The chosen site on this betaproteobacterial sulfurase posed a problem of mixed chemistry. A helical patch of proline, alanine, valine and leucine lay among arginines and acidic loops, so a binder had to cover nonpolar surface while accommodating charged groups that are costly to remove from water. All structures and binding effects described here came from prediction, not measurement.

The target sequence was: MHIERLYIGLPDHCQVEHQRVELSAGAGIVGDRYFGRADEPGQNITLIEAEVLEAFALAHHRAIDFSISRRNVITRGLRLNELVGREFQLGGLRLRGVELCEPCAGLGQSLASAELPAPAIVRYFLRRGGLRADVLSSGTLSVGDGFLPSPAPAAA

The starting design, a 78-residue minibinder, was: GEREALDRLVDELMRDPRLSKDEIIRKFRQFMVDEFGEVDEDIIDLIREFVELNPDVSNRRLIRFIKDLIELLIAKNR

Co-folded model of the target and the binder:
Amino acid sequence: MHIERLYIGLPDHCQVEHQRVELSAGAGIVGDRYFGRADEPGQNITLIEAEVLEAFALAHHRAIDFSISRRNVITRGLRLNELVGREFQLGGLRLRGVELCEPCAGLGQSLASAELPAPAIVRYFLRRGGLRADVLSSGTLSVGDGFLPSPAPAAA
Amino acid sequence: GEREALDRLVDELMRDPRLSKDEIIRKFRQFMVDEFGEVDEDIIDLIREFVELNPDVSNRRLIRFIKDLIELLIAKNR
Repeated sequence: MHIERLYIGLPDHCQVEHQRVELSAGAGIVGDRYFGRADEPGQNITLIEAEVLEAFALAHHRAIDFSISRRNVITRGLRLNELVGREFQLGGLRLRGVELCEPCAGLGQSLASAELPAPAIVRYFLRRGGLRADVLSSGTLSVGDGFLPSPAPAAA
Repeated sequence: GEREALDRLVDELMRDPRLSKDEIIRKFRQFMVDEFGEVDEDIIDLIREFVELNPDVSNRRLIRFIKDLIELLIAKNR
């Protein structure tokens, strides 16, 4: 259970891959288009399962491209839907799952083809669109960092 | 144009916290009639599936989801 990929989103929706990113508590990922937004819970960071993106690519005979999700963190071996309302750790940093991400209609449009219209793509990602979370501690997050389903005890 | 009309509807719906999800969907259904001359029933079905799968979804999140789907229709028709 680990981080497969990390992305920073630019204002034009471009996703830039990084080997490590800086998290700032309450603000999200330094350099991300949503950095510093705290109008509502769940604006700091987004995650999606690599397995969801791989299954989509395999089912539709496409190359795997994790950047299409427009999410920050691509996870391996996690069940992100189970983290709604829960604290967890990535790379020793504390996060809190807030809610499931809505499927992005822009994702549907960019992936659409004659054989696979945008609404069908959006339908696939219902409840598979990932997790919106808040960042509770500051530090560096790196590709390959591990996951803990609950925070470590303070005495540890 | 259509995008300006969509933005006005979204703003109107976001300001009324007492709307039911069915009322929100009906408003967007009427928007499709007014702007496109017809209702895209596949989009309506997708919206209803979203609500069924997310029964606790806020009106704010629902309205944003529908707005994004309508923007697909605007782009397709342009």

This design met the target through its third and fourth helices. Each variant was made from, and compared with, the best design up to that point, termed the baseline.

The first substitution, N54R, replaced a binder loop asparagine that only grazed target L100 and R127. The variant was predicted to be a better binder and became the baseline. R54 lay against target L100 and hydrogen-bonded to its backbone, suggesting that the longer side chain reached a polar group that asparagine had left unused.

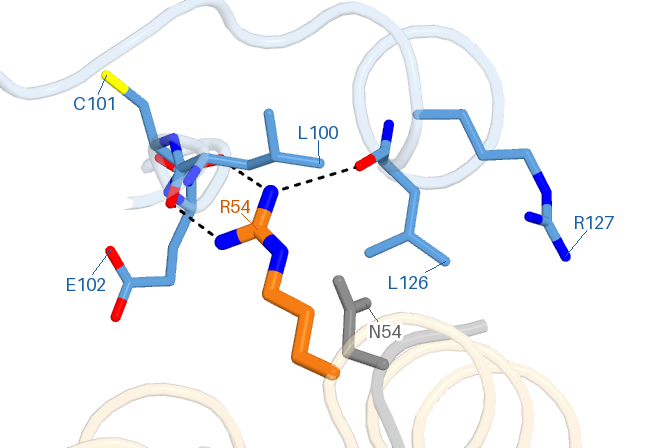
N54R near target L100, C101, E102, L126 and R127, with the old side chain in gray, the new one in orange and target residues in blue. Only one of the repeated predictions is pictured each time, with dashes for its possible hydrogen bonds; the text counts only contacts that most of the models share.

E71K reversed the charge of a helix 4 residue with no lasting target contact. Incorporating it left predicted affinity about the same, and the baseline stood. The lysine also found no partner, which probably explained the indifference, although binder E49 gained a salt bridge to target R127.

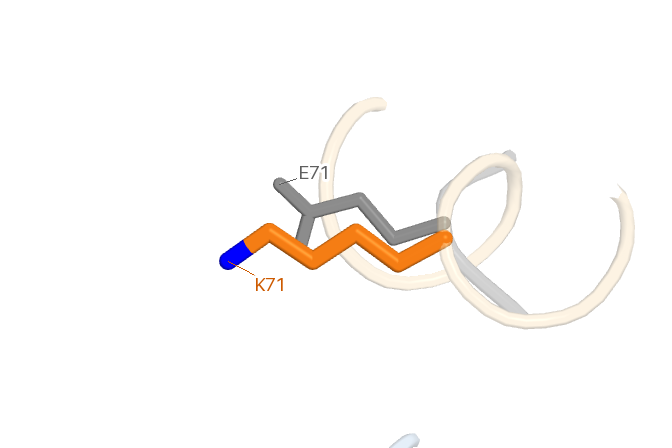
E71K, with no target residue near enough to be drawn.

E49L removed a helix 3 glutamate that rested against target R123 and formed a salt bridge with it. With this substitution, computed affinity fell sharply. Leucine contacted target R123 and L126, but nonpolar contact apparently could not replace a negative charge beside this basic part of the site.

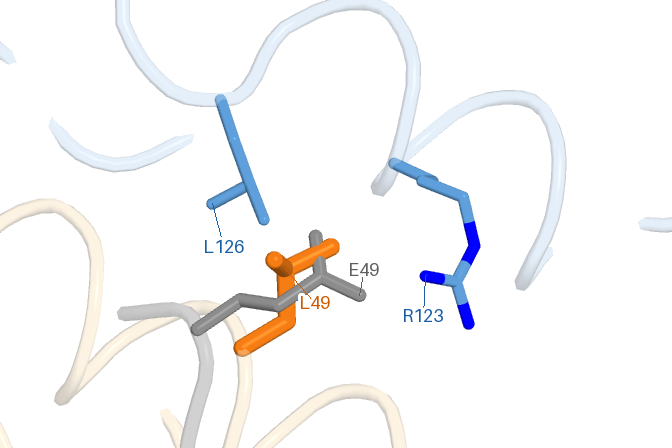
E49L beside target R123 and L126.

In D42E/D68Q/I70G, binder D42 had held target R123 through a salt bridge and a backbone hydrogen bond, D68 had touched target A105, and I70 had no steady partner. Following these substitutions, the complex was predicted to be more stable, and all three were kept. E42 lay against target P119, Q68 hydrogen-bonded to the backbone of target A105, and binder E49 and F50 gained contacts, including a salt bridge from E49 to target R127. An amide can donate a hydrogen bond where a carboxylate cannot, which may have helped, but no substitution was isolated.

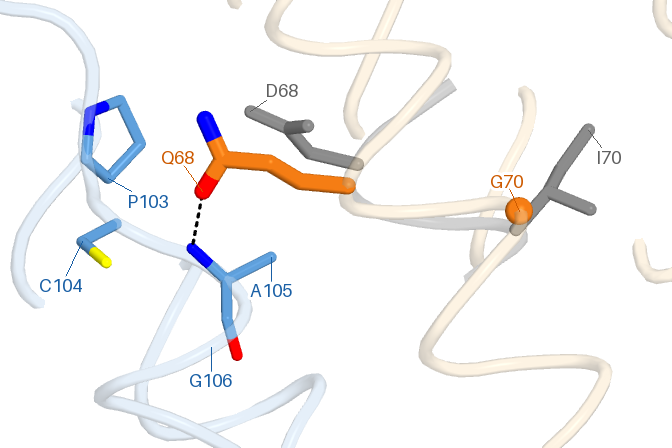
D68Q and I70G with target P103, C104, A105 and G106.

L53F/R54L/L69A altered binder L53, which contacted target L126 and R127; R54, by now hydrogen-bonded to the target backbone at L100, C101 and L126; and L69, which skimmed target A105. Relative to the baseline, this made a poorer predicted binder. F53 met target L100 and R127, L54 scarcely reached L100, and A69 had no regular contact. The lost hydrogen bonds were one plausible cause.

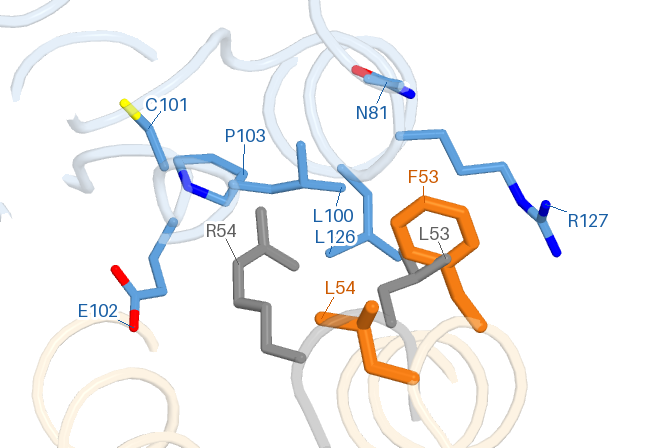
L53F and R54L near target L100, C101, L126 and R127.

L46V/R54W/R64K changed binder L46, seated against target P119, V122 and R123, along with the backbone-binding R54 and the unengaged R64. Predicted binding suffered greatly. V46 kept only target R123, W54 touched target L100 without hydrogen bonding, and K64 remained free. Both reduced packing and lost polar contacts could have contributed.

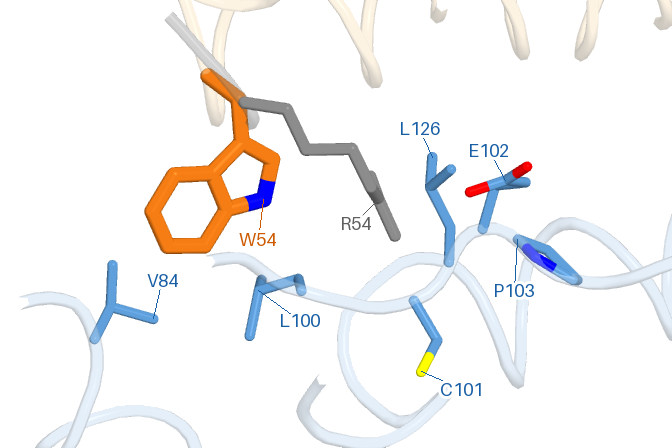
R54W near target L100, C101, E102, P103 and L126.

I43W/F50L/A75S replaced binder F50, which covered target E102, P103 and L126, together with I43 and A75, which brushed target P119 and Q109, respectively. The variant was modelled as a worse binder than the baseline. W43 spread over target A118, P119 and V122, but L50 retained only target L126, and S75 made no steady contact. The added packing possibly failed to offset removal of the central aromatic ring.

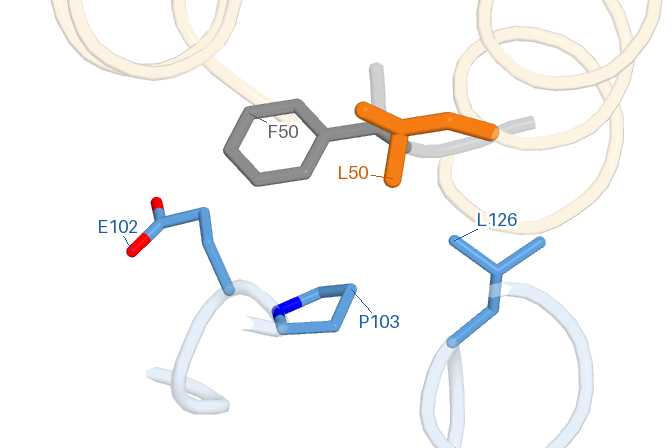
F50L with target E102, P103 and L126.

L53Q/R54V/R60N affected binder L53, lying on target L126 and R127; R54, bonded to the target backbone; and R60, paired with target D39. Incorporating these substitutions reduced predicted affinity. Q53 made a backbone hydrogen bond with target R127, V54 touched target L100, and N60 hydrogen-bonded to target E40. These neutral contacts seemingly did not repay the loss of the two arginines.

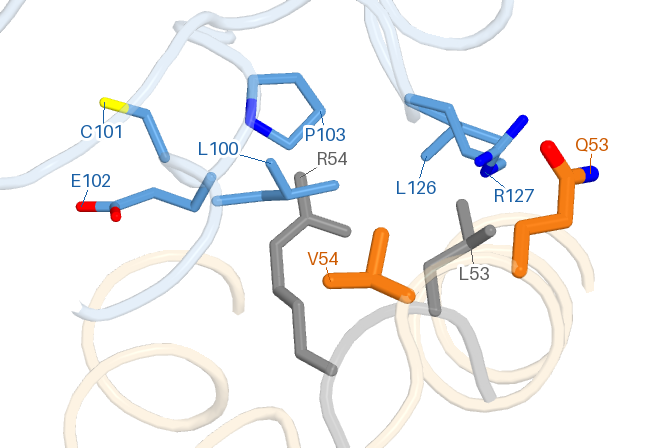
R54V and L53Q near target L100, C101, L126 and R127.

R54F changed only the binder arginine that bonded to the backbone of target L100, C101 and L126. In this case, expected affinity decreased steeply. Phenylalanine still lay on target L100, but the hydrogen bonds vanished, as did the contacts of binder F50 with target P103 and binder R60 with target D39. Nonpolar bulk alone thus appeared insufficient at position 54.

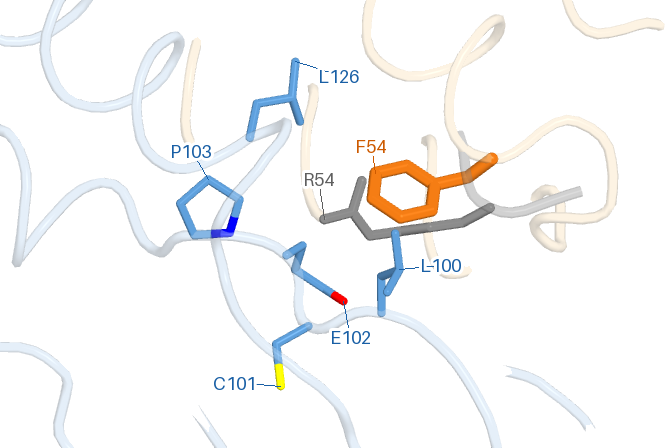
R54F with target L100, C101, E102, P103 and L126.

R61D reversed a helix 4 charge that formed salt bridges with target E40, E99 and E102 while lying against the like-charged target R132. Following the reversal, the modelled complex was less stable. D61 lost those bridges and sat near target E99, probably turning attraction into repulsion in this mainly acidic region.

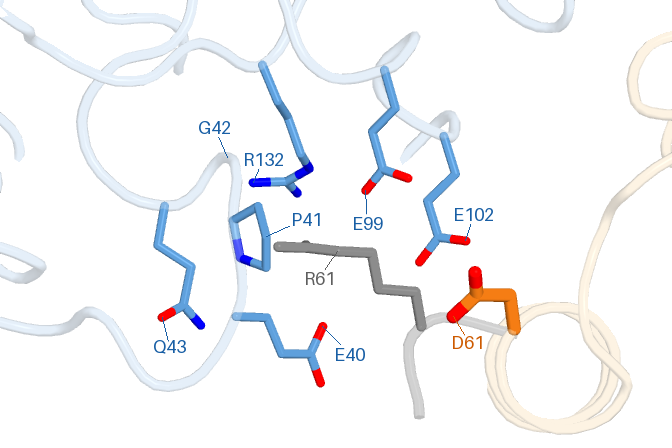
R61D near target E40, E99, E102 and R132.

E12R/E71K/L72I involved binder E12 in helix 1, which had no steady target contact; E71, which grazed target Q109; and L72, which rested on target A118. Relative to the baseline, the result was a better predicted binder, and all three substitutions were carried forward. I72 contacted both A118 and P119 of the target, whereas R12 and K71 gained nothing direct. The branched side chain may have fitted better, but the more positive overall charge could also have mattered, even though E71K alone had earlier made little difference.

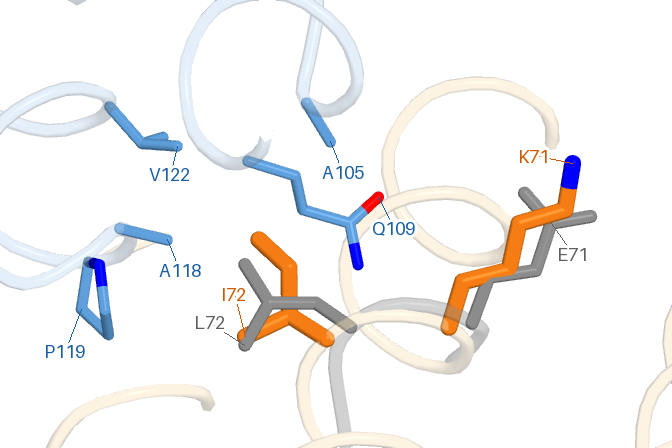
L72I and E71K with target A105, Q109, A118, P119 and V122.

E49D/F50L/I72Y altered binder E49, which touched target L126 and paired with R127; F50, on target E102, P103 and L126; and I72, on target A118 and P119. Computed binding suffered severely. D49 paired with target R123 instead, L50 lost target P103, and Y72 added target Q109. Binder R54 also exchanged its bonds to target C101 and L126 for a salt bridge with target E99, suggesting that the altered side-chain sizes had disturbed the wider fit.

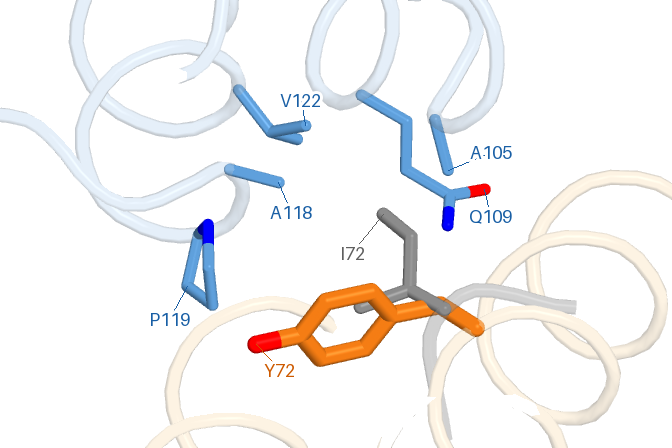
I72Y with target A105, Q109, A118, P119 and V122.

R54Y/V57Y/Q68I replaced the binder's backbone-binding arginine, a loop valine that just reached target E99, and a glutamine resting on target A105. The variant was predicted to be a far worse binder. Y54 and Y57 hydrogen-bonded to the target backbone at L126 and L100, respectively, and I68 contacted target C104 and A105. These gains were perhaps outweighed by the loss of the arginine, of binder E49's salt bridge, and of binder F50's contacts with target E102 and P103.

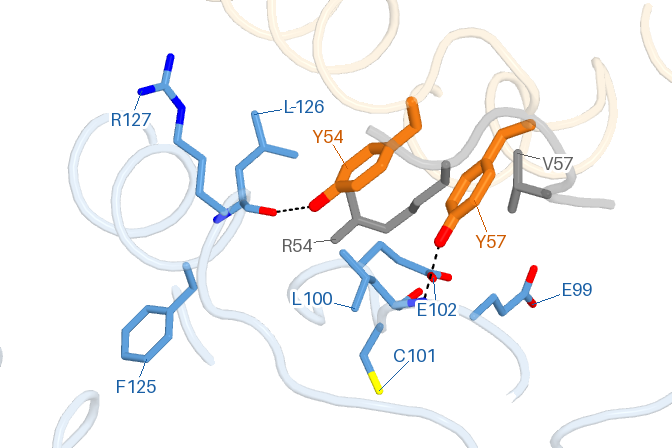
R54Y and V57Y near target E99, L100, C101 and L126.

E49D/R54L/S58N changed three polar binder residues: E49, paired with target R127; R54, bonded to the target backbone; and S58, hydrogen-bonded to target E40. Incorporating the set greatly reduced predicted affinity. D49 turned to target R123, L54 lay against target L100 and R127, and N58 had no stable partner. The loop's lost hydrogen bonds offered a likely, though not isolated, explanation.

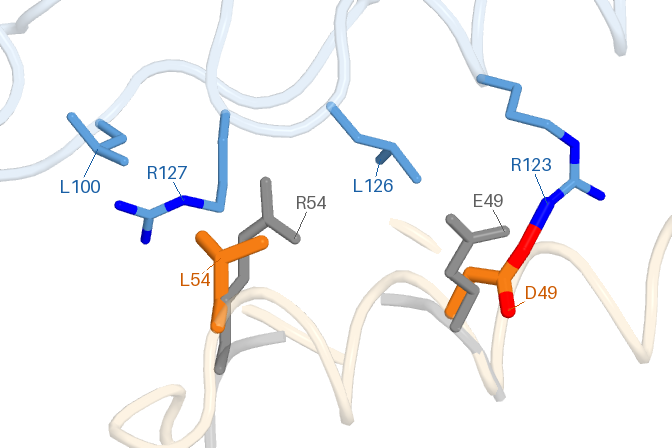
R54L and E49D with target L100, R123, L126 and R127, the old binder overlaid on the new pose.

In E42D/R54F/P55E, binder E42 had lightly touched target P119 and R123, R54 had held the target backbone, and P55 had no regular contact. With these changes, expected affinity dropped markedly. D42 regained its salt bridge and backbone hydrogen bond with target R123, F54 lay on target L100 and L126, and E55 stayed free. The result resembled R54F alone, implying that the restored bridge could not compensate.

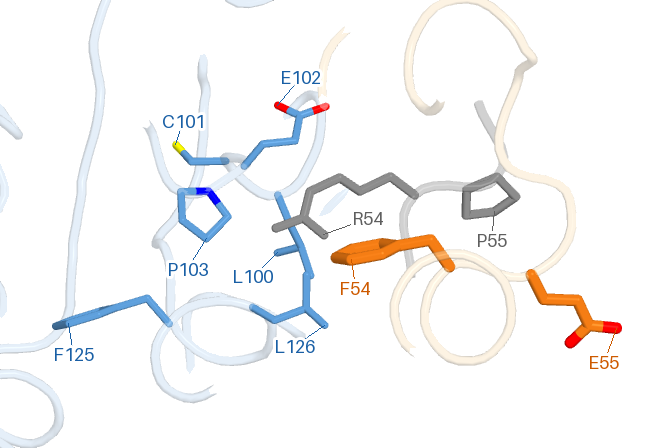
R54F and P55E near target L100, C101, F125 and L126.

E42D/R54V/K71E again altered the loosely engaged E42 and the backbone-binding R54, now with binder K71, which skimmed target Q109. Following these substitutions, the complex was predicted to be much less stable. D42 paired with target R123 and E71 made a backbone hydrogen bond with target Q109, but V54 had no steady contact. Gains at the edges apparently did not offset the losses at the loop and at binder E49 and F50.

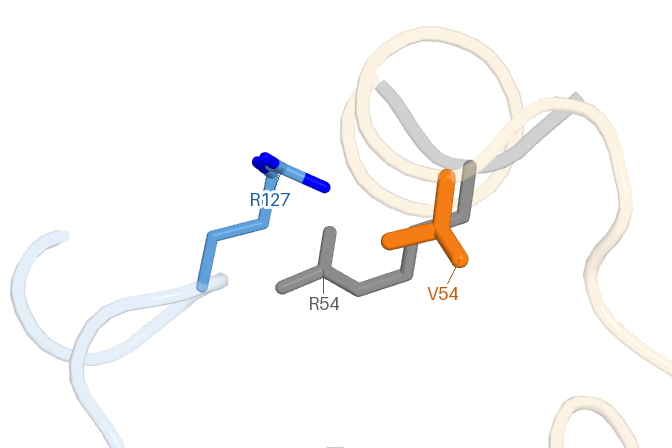
R54V with target R127, the old binder overlaid on the new pose.

R54E reversed the charge of the binder residue bonded to the backbone of target L100, C101 and L126. Relative to the baseline, it gave a roughly equivalent predicted binder, and R54 was retained. E54 gave up the backbone bonds but formed a salt bridge with target R127, which binder E49 released. Those bonds were therefore apparently replaceable when a charged side chain found another partner.

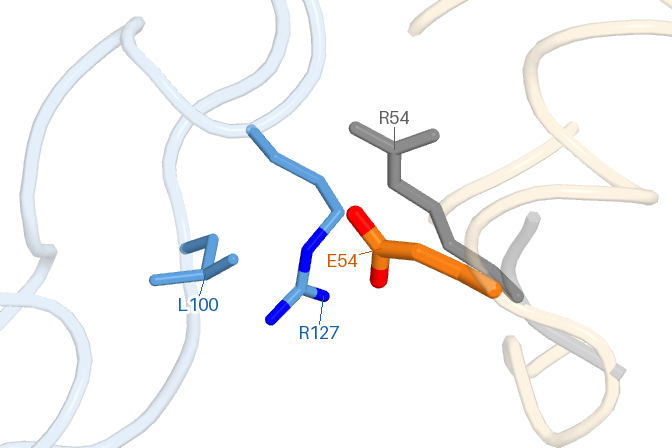
R54E with target L100 and R127, the old binder overlaid on the new pose.

F50V/R60H/R61H removed the binder ring covering target E102, P103 and L126, and the two arginines that bridged to target D39, E40 and E99. Predicted binding suffered heavily. V50 reached only target L126, H60 touched target E40, and H61 hydrogen-bonded to target E99. Histidine, shorter and mostly neutral, was probably a weak partner for these acids, and the smaller valine may have compounded the loss.

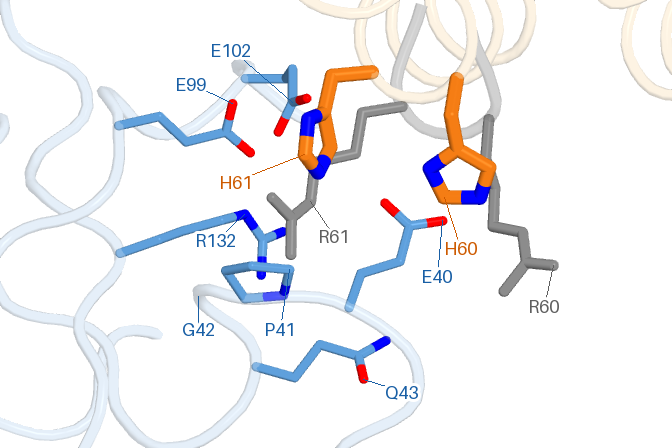
R61H and R60H near target E40, P41, E99, E102 and R132.

The best design overall carried E12R/D42E/N54R/D68Q/I70G/E71K/L72I. It was predicted to bind far better than the starting design, with a confidently modelled interface.

Its sequence was: GEREALDRLVDRLMRDPRLSKDEIIRKFRQFMVDEFGEVDEEIIDLIREFVELRPDVSNRRLIRFIKQLGKILIAKNR

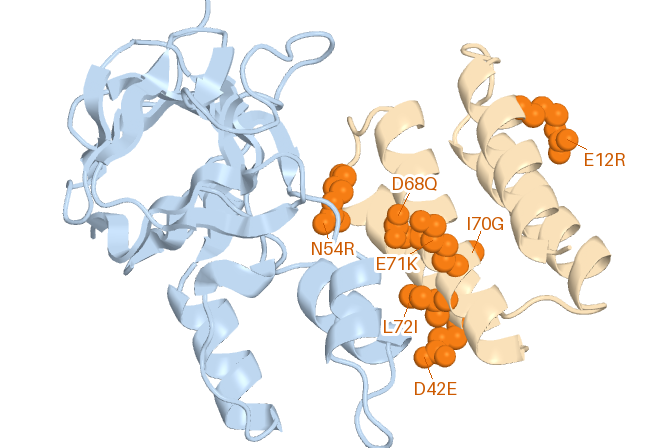
The whole final complex, with the target in pale blue, the binder in pale orange and side chains that differ from the start as orange spheres.

Taken together, the predictions favored a hydrophobic centre bordered by matched polar groups. Binder L46, F50, L53, F65 and I72 covered the target patch formed by P103, A118, P119, V122 and L126, with binder Q68 resting on target A105. Variants with smaller residues at binder position 46 or 50 fared worse, although always in combination with other substitutions, and Q68 and I72 were likewise supported only as members of groups.

Around this centre, the predictions favored glutamate at binder position 49, facing target R123 and R127, and arginine at 61, facing target E40 and E99, with binder S58 and R60 also engaging the acidic loop. Binder position 54 did best with a long, charged side chain that had a polar partner, either arginine on the target backbone or, about equally, glutamate on target R127. The choices to avoid were nonpolar or aromatic residues at 54, leucine at 49 and an acid at 61, each of which gave up a polar interaction and lowered predicted affinity.